Biochemist: The target is a DUF2384 domain-containing protein from Pseudomonadota, possibly just one domain of it: MAQAQVAHSYAVVSGFVDSLQEPRTPYISPSRLSKALGVKVANLAELTGVHRNTLRNPSSERLQGRMREMIKAISAVAELTGDLQKAIYWYRNEPIADYGHRTAAELVADGEIEAVLAYIRDLENGARG

The starting binder is a nanobody: QVQLVESGGGSVQAGGSLRLSCAASGYTSSLRLMGWFRQAPGKEREGVAALITLLKIIYYADSVKGRFTVSLDNAKNTVYLQMNSLKPEDTALYYCAANTYVSRGFLSPENYLYWGQGTQVTVSA

A model of the two together, with the target as the first chain:
């Protein structure tokens, strides 16, 4: 039972990540990512912290790097919880008191992905006594 | 260490409401997962709801979705279980439980290190 549940969770996160790439390219699709997040593509500029003109070049290293950071944070919570939609909601909406009530999305847009990942690792590792 | 104390149990008629409280004390800053469990006579302990404290992500057993709500008061280190539209089959001893890390199986009792002594809820027809 626990093994099957864990395997199912990994498949959900893997399917999410795979669904975001353009066919036959190494690039993450801004349109697929925005759809998965429930936002318009134009809103990705805000979420990634790039200028709107950067969205015109989907293969831009700056845009791709920020989208990978977003996906990494969302996937980490989705793996921890087994629930992609709750992970996306948390990423976009939940204020984190320890970081001035900024959301994970705001932290990533500010270039602070490592703070977000450390926060998630703390949940996994905690004080195991 | 962490200590958990439940309160708010009692007797109500079907359709009624109760609010349970779980007050945590001790090394509470280490808590990452909190849950509500219940055990009816002759049955195994079952998960009711769970809260991942730092993410404020909540899970409910299917049997209570839409009727029960979990909330957290960080200032008081207290987790609440608001139980509405109570049914006789909700009659049980309700336990609060906690862990210092998050692992999947949030409604599984084996994933919880700390337990309260329980508070009785009785729902009459």
């Amino acid at each position: 039972m626990a093994q099957a549940q864990v395997a199912h969770s990994y498949a959900v996160v893997s399917g999410f990540v795979d669904s975001l790439q353009e066919p036959r390219t190494p690039y993450i699709s801004p349109s697929r990512l925005s759809k998965a997040l429930g936002v318009k593509v134009a809103n990705l500029a805000e979420l990634t912290g790039v200028h709107r003109n950067t969205l015109r070049n989907p293969s831009s290293e700056r845009l791709q790097g920020r989208m990978r950071e977003m996906i990494k944070a969302i996937s980490a919570v989705a793996e921890l919880t087994g629930d992609l939609q709750k992970a996306i909601y948390w990423y976009r909406n939940e204020p984190i008191a320890d970081y001035g009530h900024r959301t994970a999305a705001e932290l990533v847009a500010d270039g602070e992905i490592e703070a977000v990942l450390a926060y998630i690792r703390d949940l996994e590792n905690g004080a195991r006594g | 260490q962490v200590q958990l104390v439940e309160s708010g149990g009692g007797s109500v008629q079907a359709g009624g409401s109760l609010r349970l409280s779980c007050a945590a004390s001790g090394y509470t800053s280490s808590l990452r997962l909190m849950g509500w469990f219940r055990q009816a006579p002759g049955k195994e302990r079952e998960g009711v709801a769970a809260l991942i404290t730092l993410l404020k992500i909540i899970y409910y057993a299917d049997s209570v979705k839409g009727r029960f709500t979990v909330s957290l008061d960080n200032a008081k280190n207290t987790v609440y279980l608001q139980m509405n539209s109570l049914k006789p089959e909700d009659t049980a001893l309700y336990y609060c439980a906690a862990n210092t890390y998050v692992s999947r199986g949030f409604l599984s009792p084996e994933n919880y290190l700390y337990w309260g002594q329980g508070t009785q809820v009785t729902v009459s027809a």

Where does it sit?

Structural biologist: On a mostly helical surface that includes the target's L80, T81, K86, W90, Y119, D122 and L123, with E94 in a loop. All three nanobody CDRs take part, and numbering is sequential along each chain. Nothing here has been assayed: the structures and all effects on binding are a model's predictions.

Biochemist: What does F106V do in the nanobody's CDR3?

Structural biologist: Predicted affinity is much lower. The phenylalanine rests against the target's T81, while valine, probably too short to reach, finds no lasting partner. New contacts from the binder's Y59 to the target's T81 and D83 do not compensate.

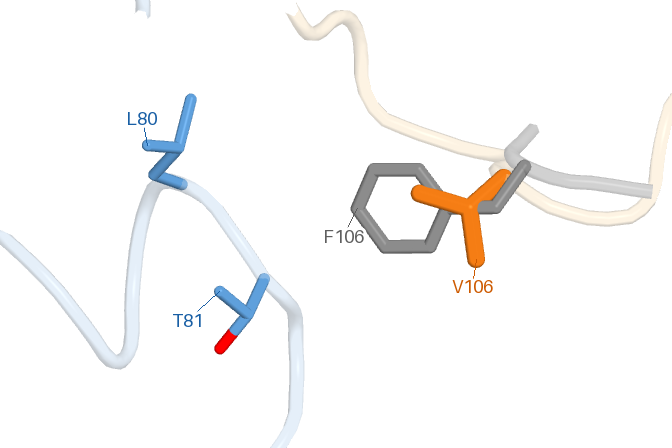
F106V near target L80 and T81, with the old side chain gray, the new one orange and target residues blue. Dashes in these pictures mark polar contacts in a single prediction; a bond that most other predictions lack is treated as absent in the text.

Biochemist: And R104Q, in the same loop?

Structural biologist: Predicted affinity is essentially unchanged, so we keep the parent sequence, meaning the best design so far. Arginine hydrogen-bonds to the target's S9 and lies against L80, T81 and G82. Glutamine keeps the S9 bond and T81 contact, touches Q5 and bonds to the backbone of E79. The positive charge seems dispensable.

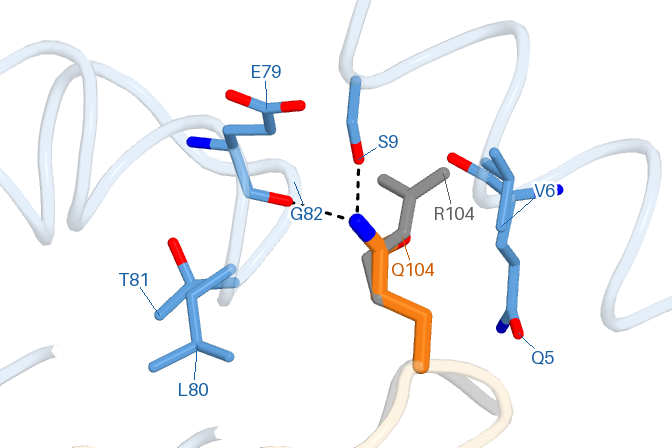
R104Q with target Q5, S9 and E79 to G82.

Biochemist: What about L54I in CDR2?

Structural biologist: The modelled interface deteriorates sharply. Leucine lies against the target's Y119 and L123, and its backbone hydrogen-bonds to Y119. The mutant cannot be placed reliably on the target. Isoleucine branches closer to the backbone and might disturb that bond, but this is conjecture.

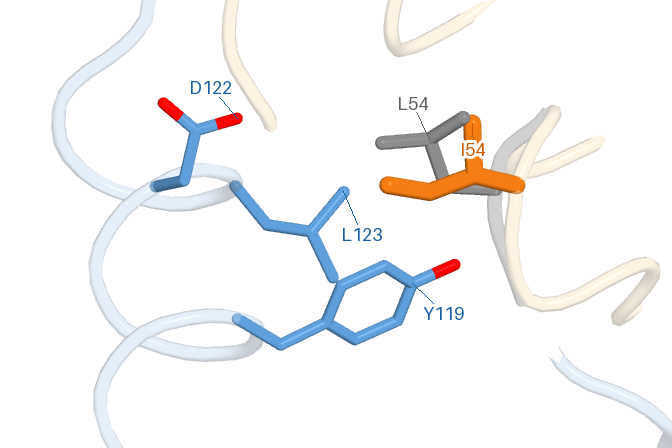
L54I beside target Y119, D122 and L123.

Biochemist: Suppose we combine L54Y, I57N and Y59E in CDR2 with R104L in CDR3.

Structural biologist: Predicted affinity is far lower, and no dependable binding mode emerges. In the parent sequence, the binder's I57 and Y59 both lean on the target's K86, and Y59 bonds to the T81 backbone. The mutant alters those residues along with the ones facing Y119 and S9, so no single replacement can be blamed.

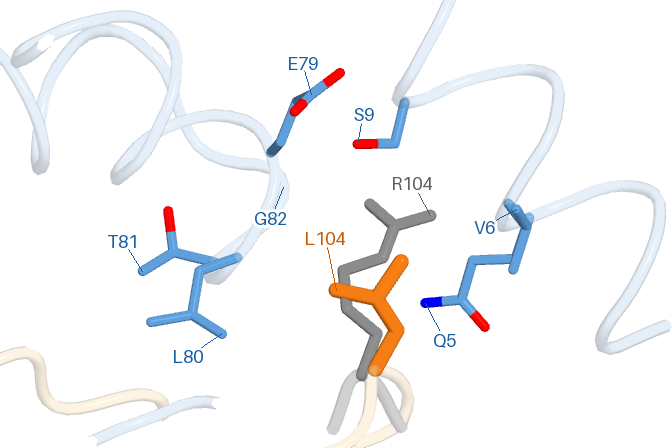
R104L laid onto the parent sequence's pose, near target Q5, S9, L80 and T81.

Biochemist: How does a mutant with L54A, K56F, I58P and F106Y fare?

Structural biologist: Its modelled interface deteriorates severely, and its placement is uncertain. Alanine offers the target's Y119 and L123 less surface, and phenylalanine cannot reproduce the salt bridge from the binder's K56 to the target's E94. Proline lacks an amide hydrogen and could upset I58's backbone bond to the target's K86. These effects cannot be separated from each other or from F106Y.

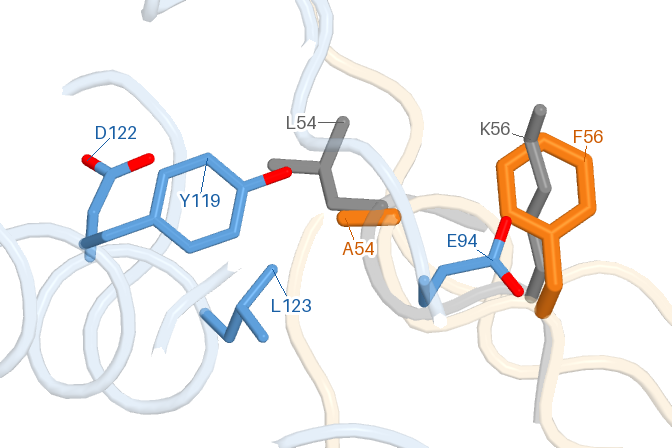
L54A and K56F with target E94, Y119, D122 and L123.

Biochemist: What happens with Y59K alone?

Structural biologist: Predicted affinity is much lower. Tyrosine contacts the target's K86 and T81 backbone, whereas the lysine mutant has no convincing pose. A positive charge close to K86 may be repelled.

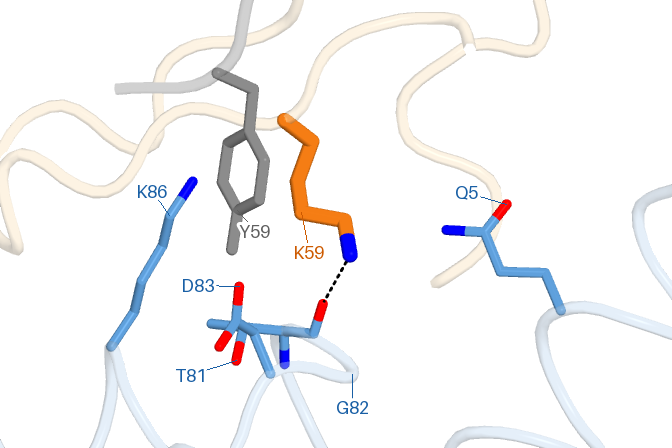
Y59K near target T81, D83 and K86.

Biochemist: And L55P, in the middle of CDR2?

Structural biologist: The modelled interface deteriorates greatly, with no trustworthy placement. Leucine makes hydrophobic contact with the target's W90 and L123. Proline probably gives up that reach while also constraining the loop's backbone.

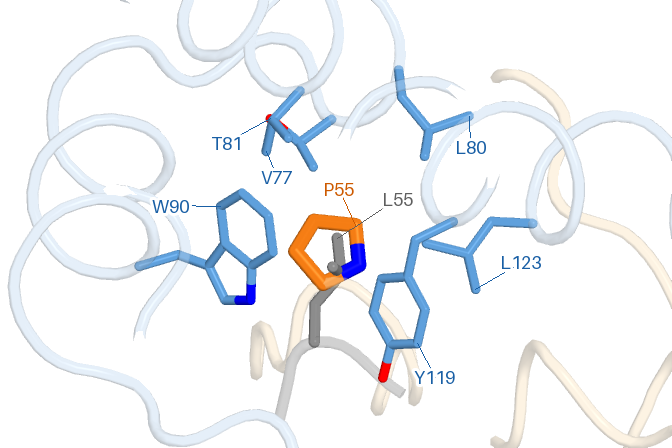
L55P laid onto the parent sequence's pose, among target V77, W90, Y119 and L123.

Biochemist: Over in CDR1, what does R32N do?

Structural biologist: Predicted affinity is lower. Both residues touch the target's L123, but arginine forms a salt bridge with D122, while the shorter, neutral asparagine bonds to its backbone instead. The charge pair appears to be worth more.

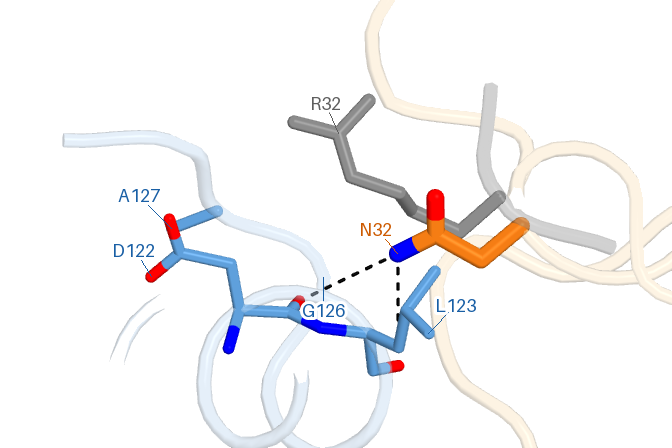
R32N beside target D122, L123 and A127.

Biochemist: Back in CDR2, what about I57M?

Structural biologist: The modelled interface improves, and this mutant becomes the parent sequence. Isoleucine contacts only the target's K86; the longer, flexible methionine keeps that contact and also reaches W90. The extra hydrophobic packing plausibly explains the gain, even though the binder's Y59 loses its bond to the T81 backbone.

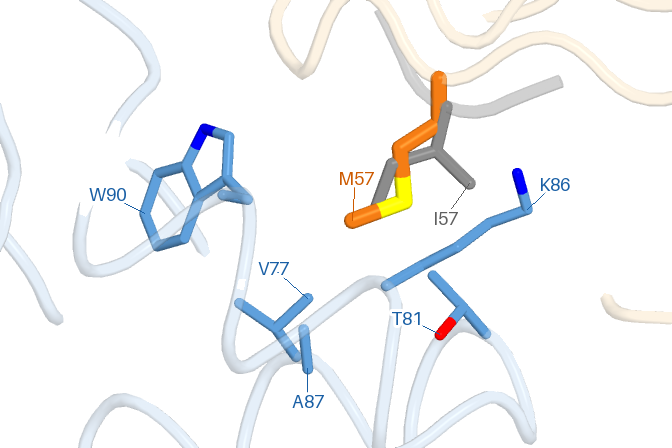
I57M with target T81, K86, A87 and W90.

Biochemist: Now S30K, L55F, V102F and F106L together, across all three CDRs?

Structural biologist: Predicted affinity is far lower. The binder's F55 spreads beyond the target's W90 and L123 to V77, T81, Y119 and I120, but the binder's M57 loses W90. F102 still touches the target's L80 and L123, yet lacks valine's backbone-to-backbone bond with L123. L106 loses the T81 contact, and position 30 has no steady partner either way. The bulky rings may displace their neighbours, though individual contributions are unresolved.

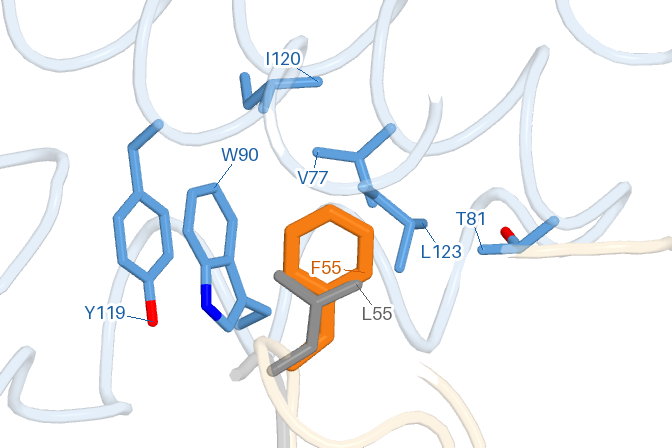
L55F among target V77, T81, W90, Y119, I120 and L123.

Biochemist: What comes of S30D, Y59A, Y101L and V102G?

Structural biologist: The modelled interface deteriorates drastically, and the mutant has no reliable pose. Glycine removes the side chain that meets the target's L80 and L123 and may loosen CDR3. The tyrosines that lay against the target's K86 and R128 are gone too, so the cause remains open.

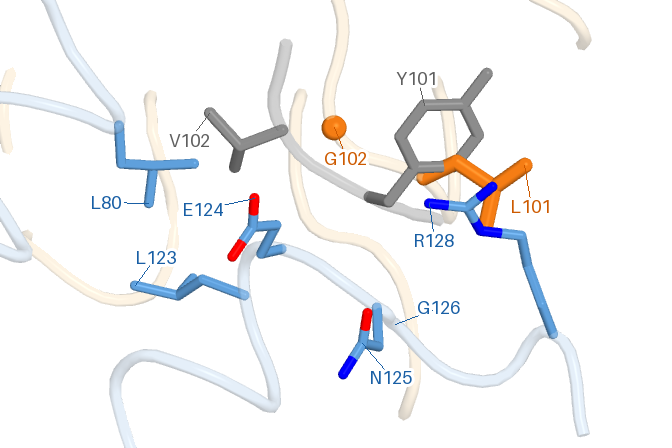
V102G and Y101L laid onto the parent sequence's pose, near target L80, L123 and R128.

Biochemist: And K56F by itself?

Structural biologist: Predicted affinity is much lower, again without a credible placement. Lysine both lies against the target's E94 and pairs with its charge. A neutral ring cannot form that salt bridge, which suggests this spot needs charge complementarity.

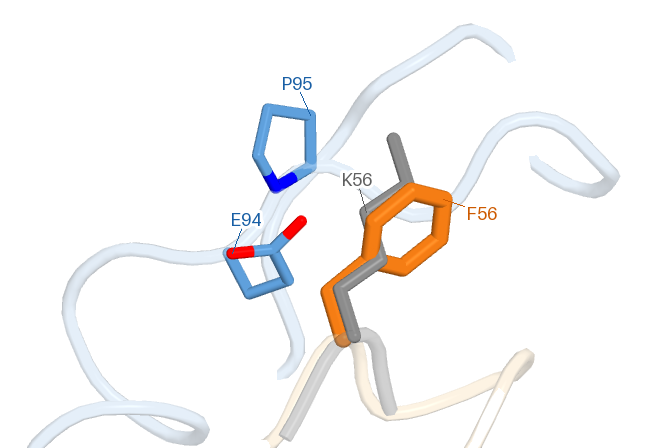
K56F beside target E94 and P95.

Biochemist: What does L54K give?

Structural biologist: Predicted affinity is higher, and the replacement joins I57M in the parent sequence. Lysine preserves leucine's contacts with the target's Y119 and L123, including the backbone bond, and adds salt bridges to D98 and D122. Its hydrocarbon stem apparently does leucine's job while its charged tip reaches the aspartates.

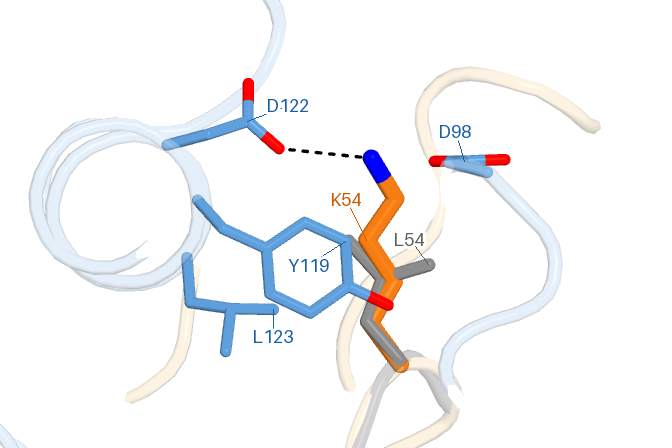
L54K with target D98, Y119, D122 and L123.

Biochemist: How about Y59M, Y101K, R104P and F106Q in one mutant?

Structural biologist: The modelled interface improves, and all four are carried forward. Proline at 104 meets the target's Q5 and V6, where arginine had most recently lain against T81 and G82. Glutamine at 106 trades the ring's T81 contact for a hydrogen bond to the L80 backbone, and the binder's I52 gains contact with the target's L123. M59 gives up tyrosine's contact with K86, while position 101 only grazes the target before and after. This mutant alone cannot apportion the credit.

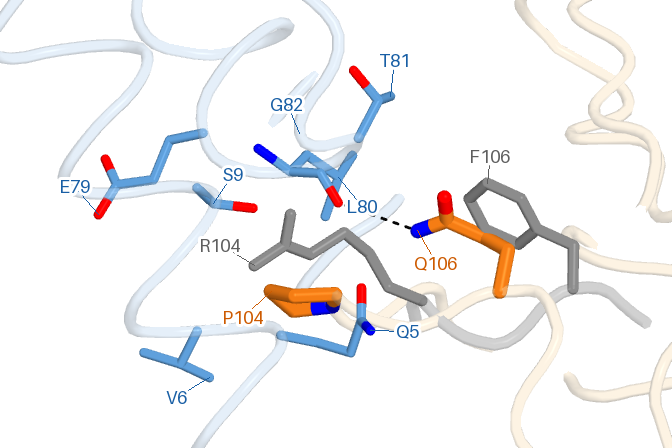
R104P and F106Q with target Q5, V6, L80 and T81.

Biochemist: What if Q106F restores the original residue?

Structural biologist: Predicted affinity is lower, so glutamine stays. The ring returns to the target's T81 but cannot bond to the L80 backbone. The binder's M57 also loses W90, and its T100 loses a backbone bond to the target's A127. This isolates glutamine as preferable in this background, probably through its hydrogen bond.

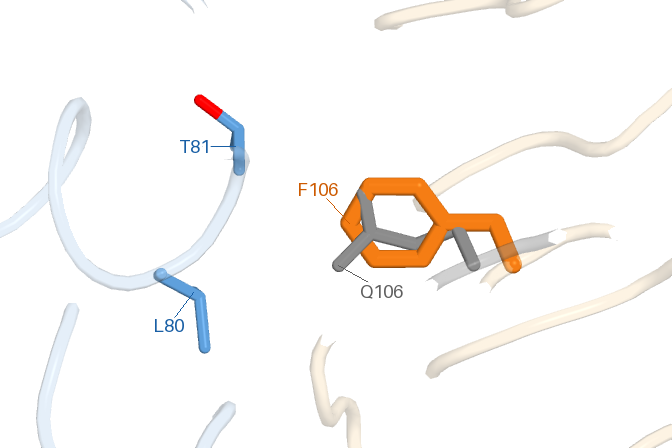
Q106F beside target L80 and T81.

Biochemist: And K54E, L55I, K101A and P104K together?

Structural biologist: The modelled interface deteriorates steeply. Glutamate at 54 keeps only the target's L123, losing Y119 and the salt bridges to D98 and D122, which would be expected to repel it. I55 exchanges L123 for Y119, K104 meets V6, E79 and L80, and A101 remains marginal. CDR3 gains bonds to the target's Q5, but the binder's I52, M57 and T100 lose contacts. The charge reversal is a plausible culprit, though it is not isolated.

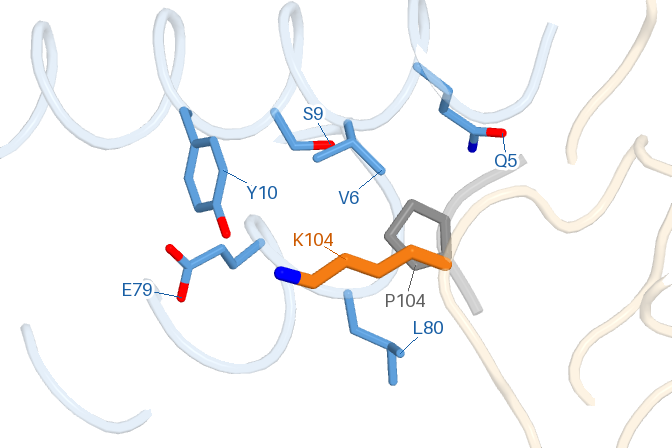
P104K near target Q5, V6, E79 and L80.

Biochemist: What about S103T in CDR3?

Structural biologist: Predicted affinity is about level, and serine stays. Either residue just brushes the target's L80, so the added methyl group seems to have little to act on.

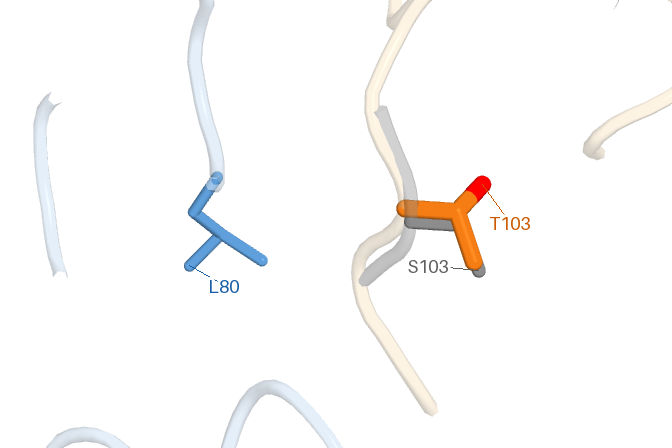
S103T beside target L80.

Biochemist: And L55F on its own?

Structural biologist: The modelled interface deteriorates. The ring keeps the target's W90 and L123 and adds V77 and Y119, while the binder's P104 gains L80. However, the binder's K54 loses its salt bridge to D122, and I52 loses L123. The larger side chain seems to gain contacts at its neighbours' expense, so leucine stays.

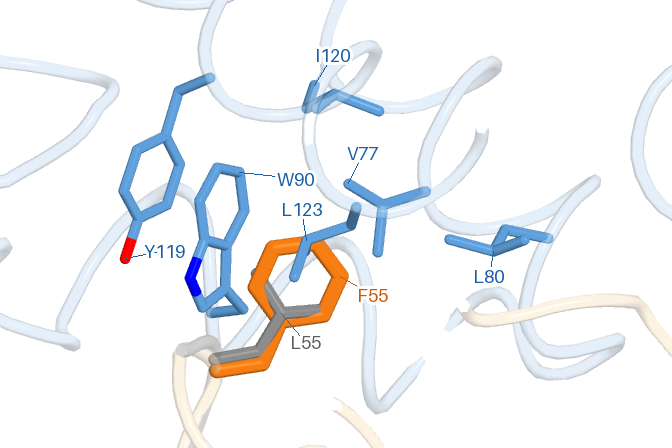
L55F among target V77, W90, Y119 and L123.

Biochemist: Which design comes out best overall?

Structural biologist: The one carrying L54K, I57M, Y59M, Y101K, R104P and F106Q. Its predicted affinity is far higher than the starting nanobody's, and its interface is modelled with confidence: QVQLVESGGGSVQAGGSLRLSCAASGYTSSLRLMGWFRQAPGKEREGVAALITKLKMIMYADSVKGRFTVSLDNAKNTVYLQMNSLKPEDTALYYCAANTKVSPGQLSPENYLYWGQGTQVTVSA

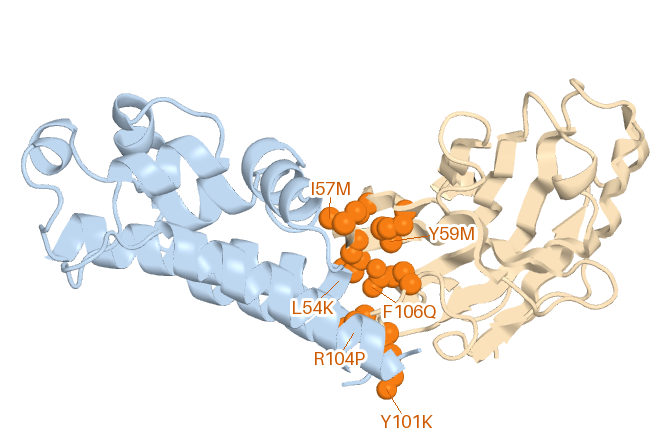
The final complex, with the target pale blue, the binder pale orange and side chains that differ from the start as orange spheres.

Biochemist: So what does this target want from a binder?

Structural biologist: The predictions favor long, positively charged side chains facing its acidic residues: the binder's R32 at D122, K54 at D98 and D122, and K56 at E94. They favor leucine at 55 against the target's W90 and L123, and methionine at 57 reaching W90. In CDR3, they favor glutamine at 106 bonding to the target's L80 backbone, while the best design retains V102 against L80 and L123. It also has backbone bonds from binder positions 54, 58, 100 and 102 to the target's Y119, K86, A127 and L123, respectively.

Position 103 accepts serine or threonine, and 104 need not be charged. The predictions argue against removing the charges at 32 and 56, and against isoleucine at 54, proline or phenylalanine at 55, lysine at 59 and valine at 106. Extra contacts appear to help most when the existing salt bridges and backbone bonds survive.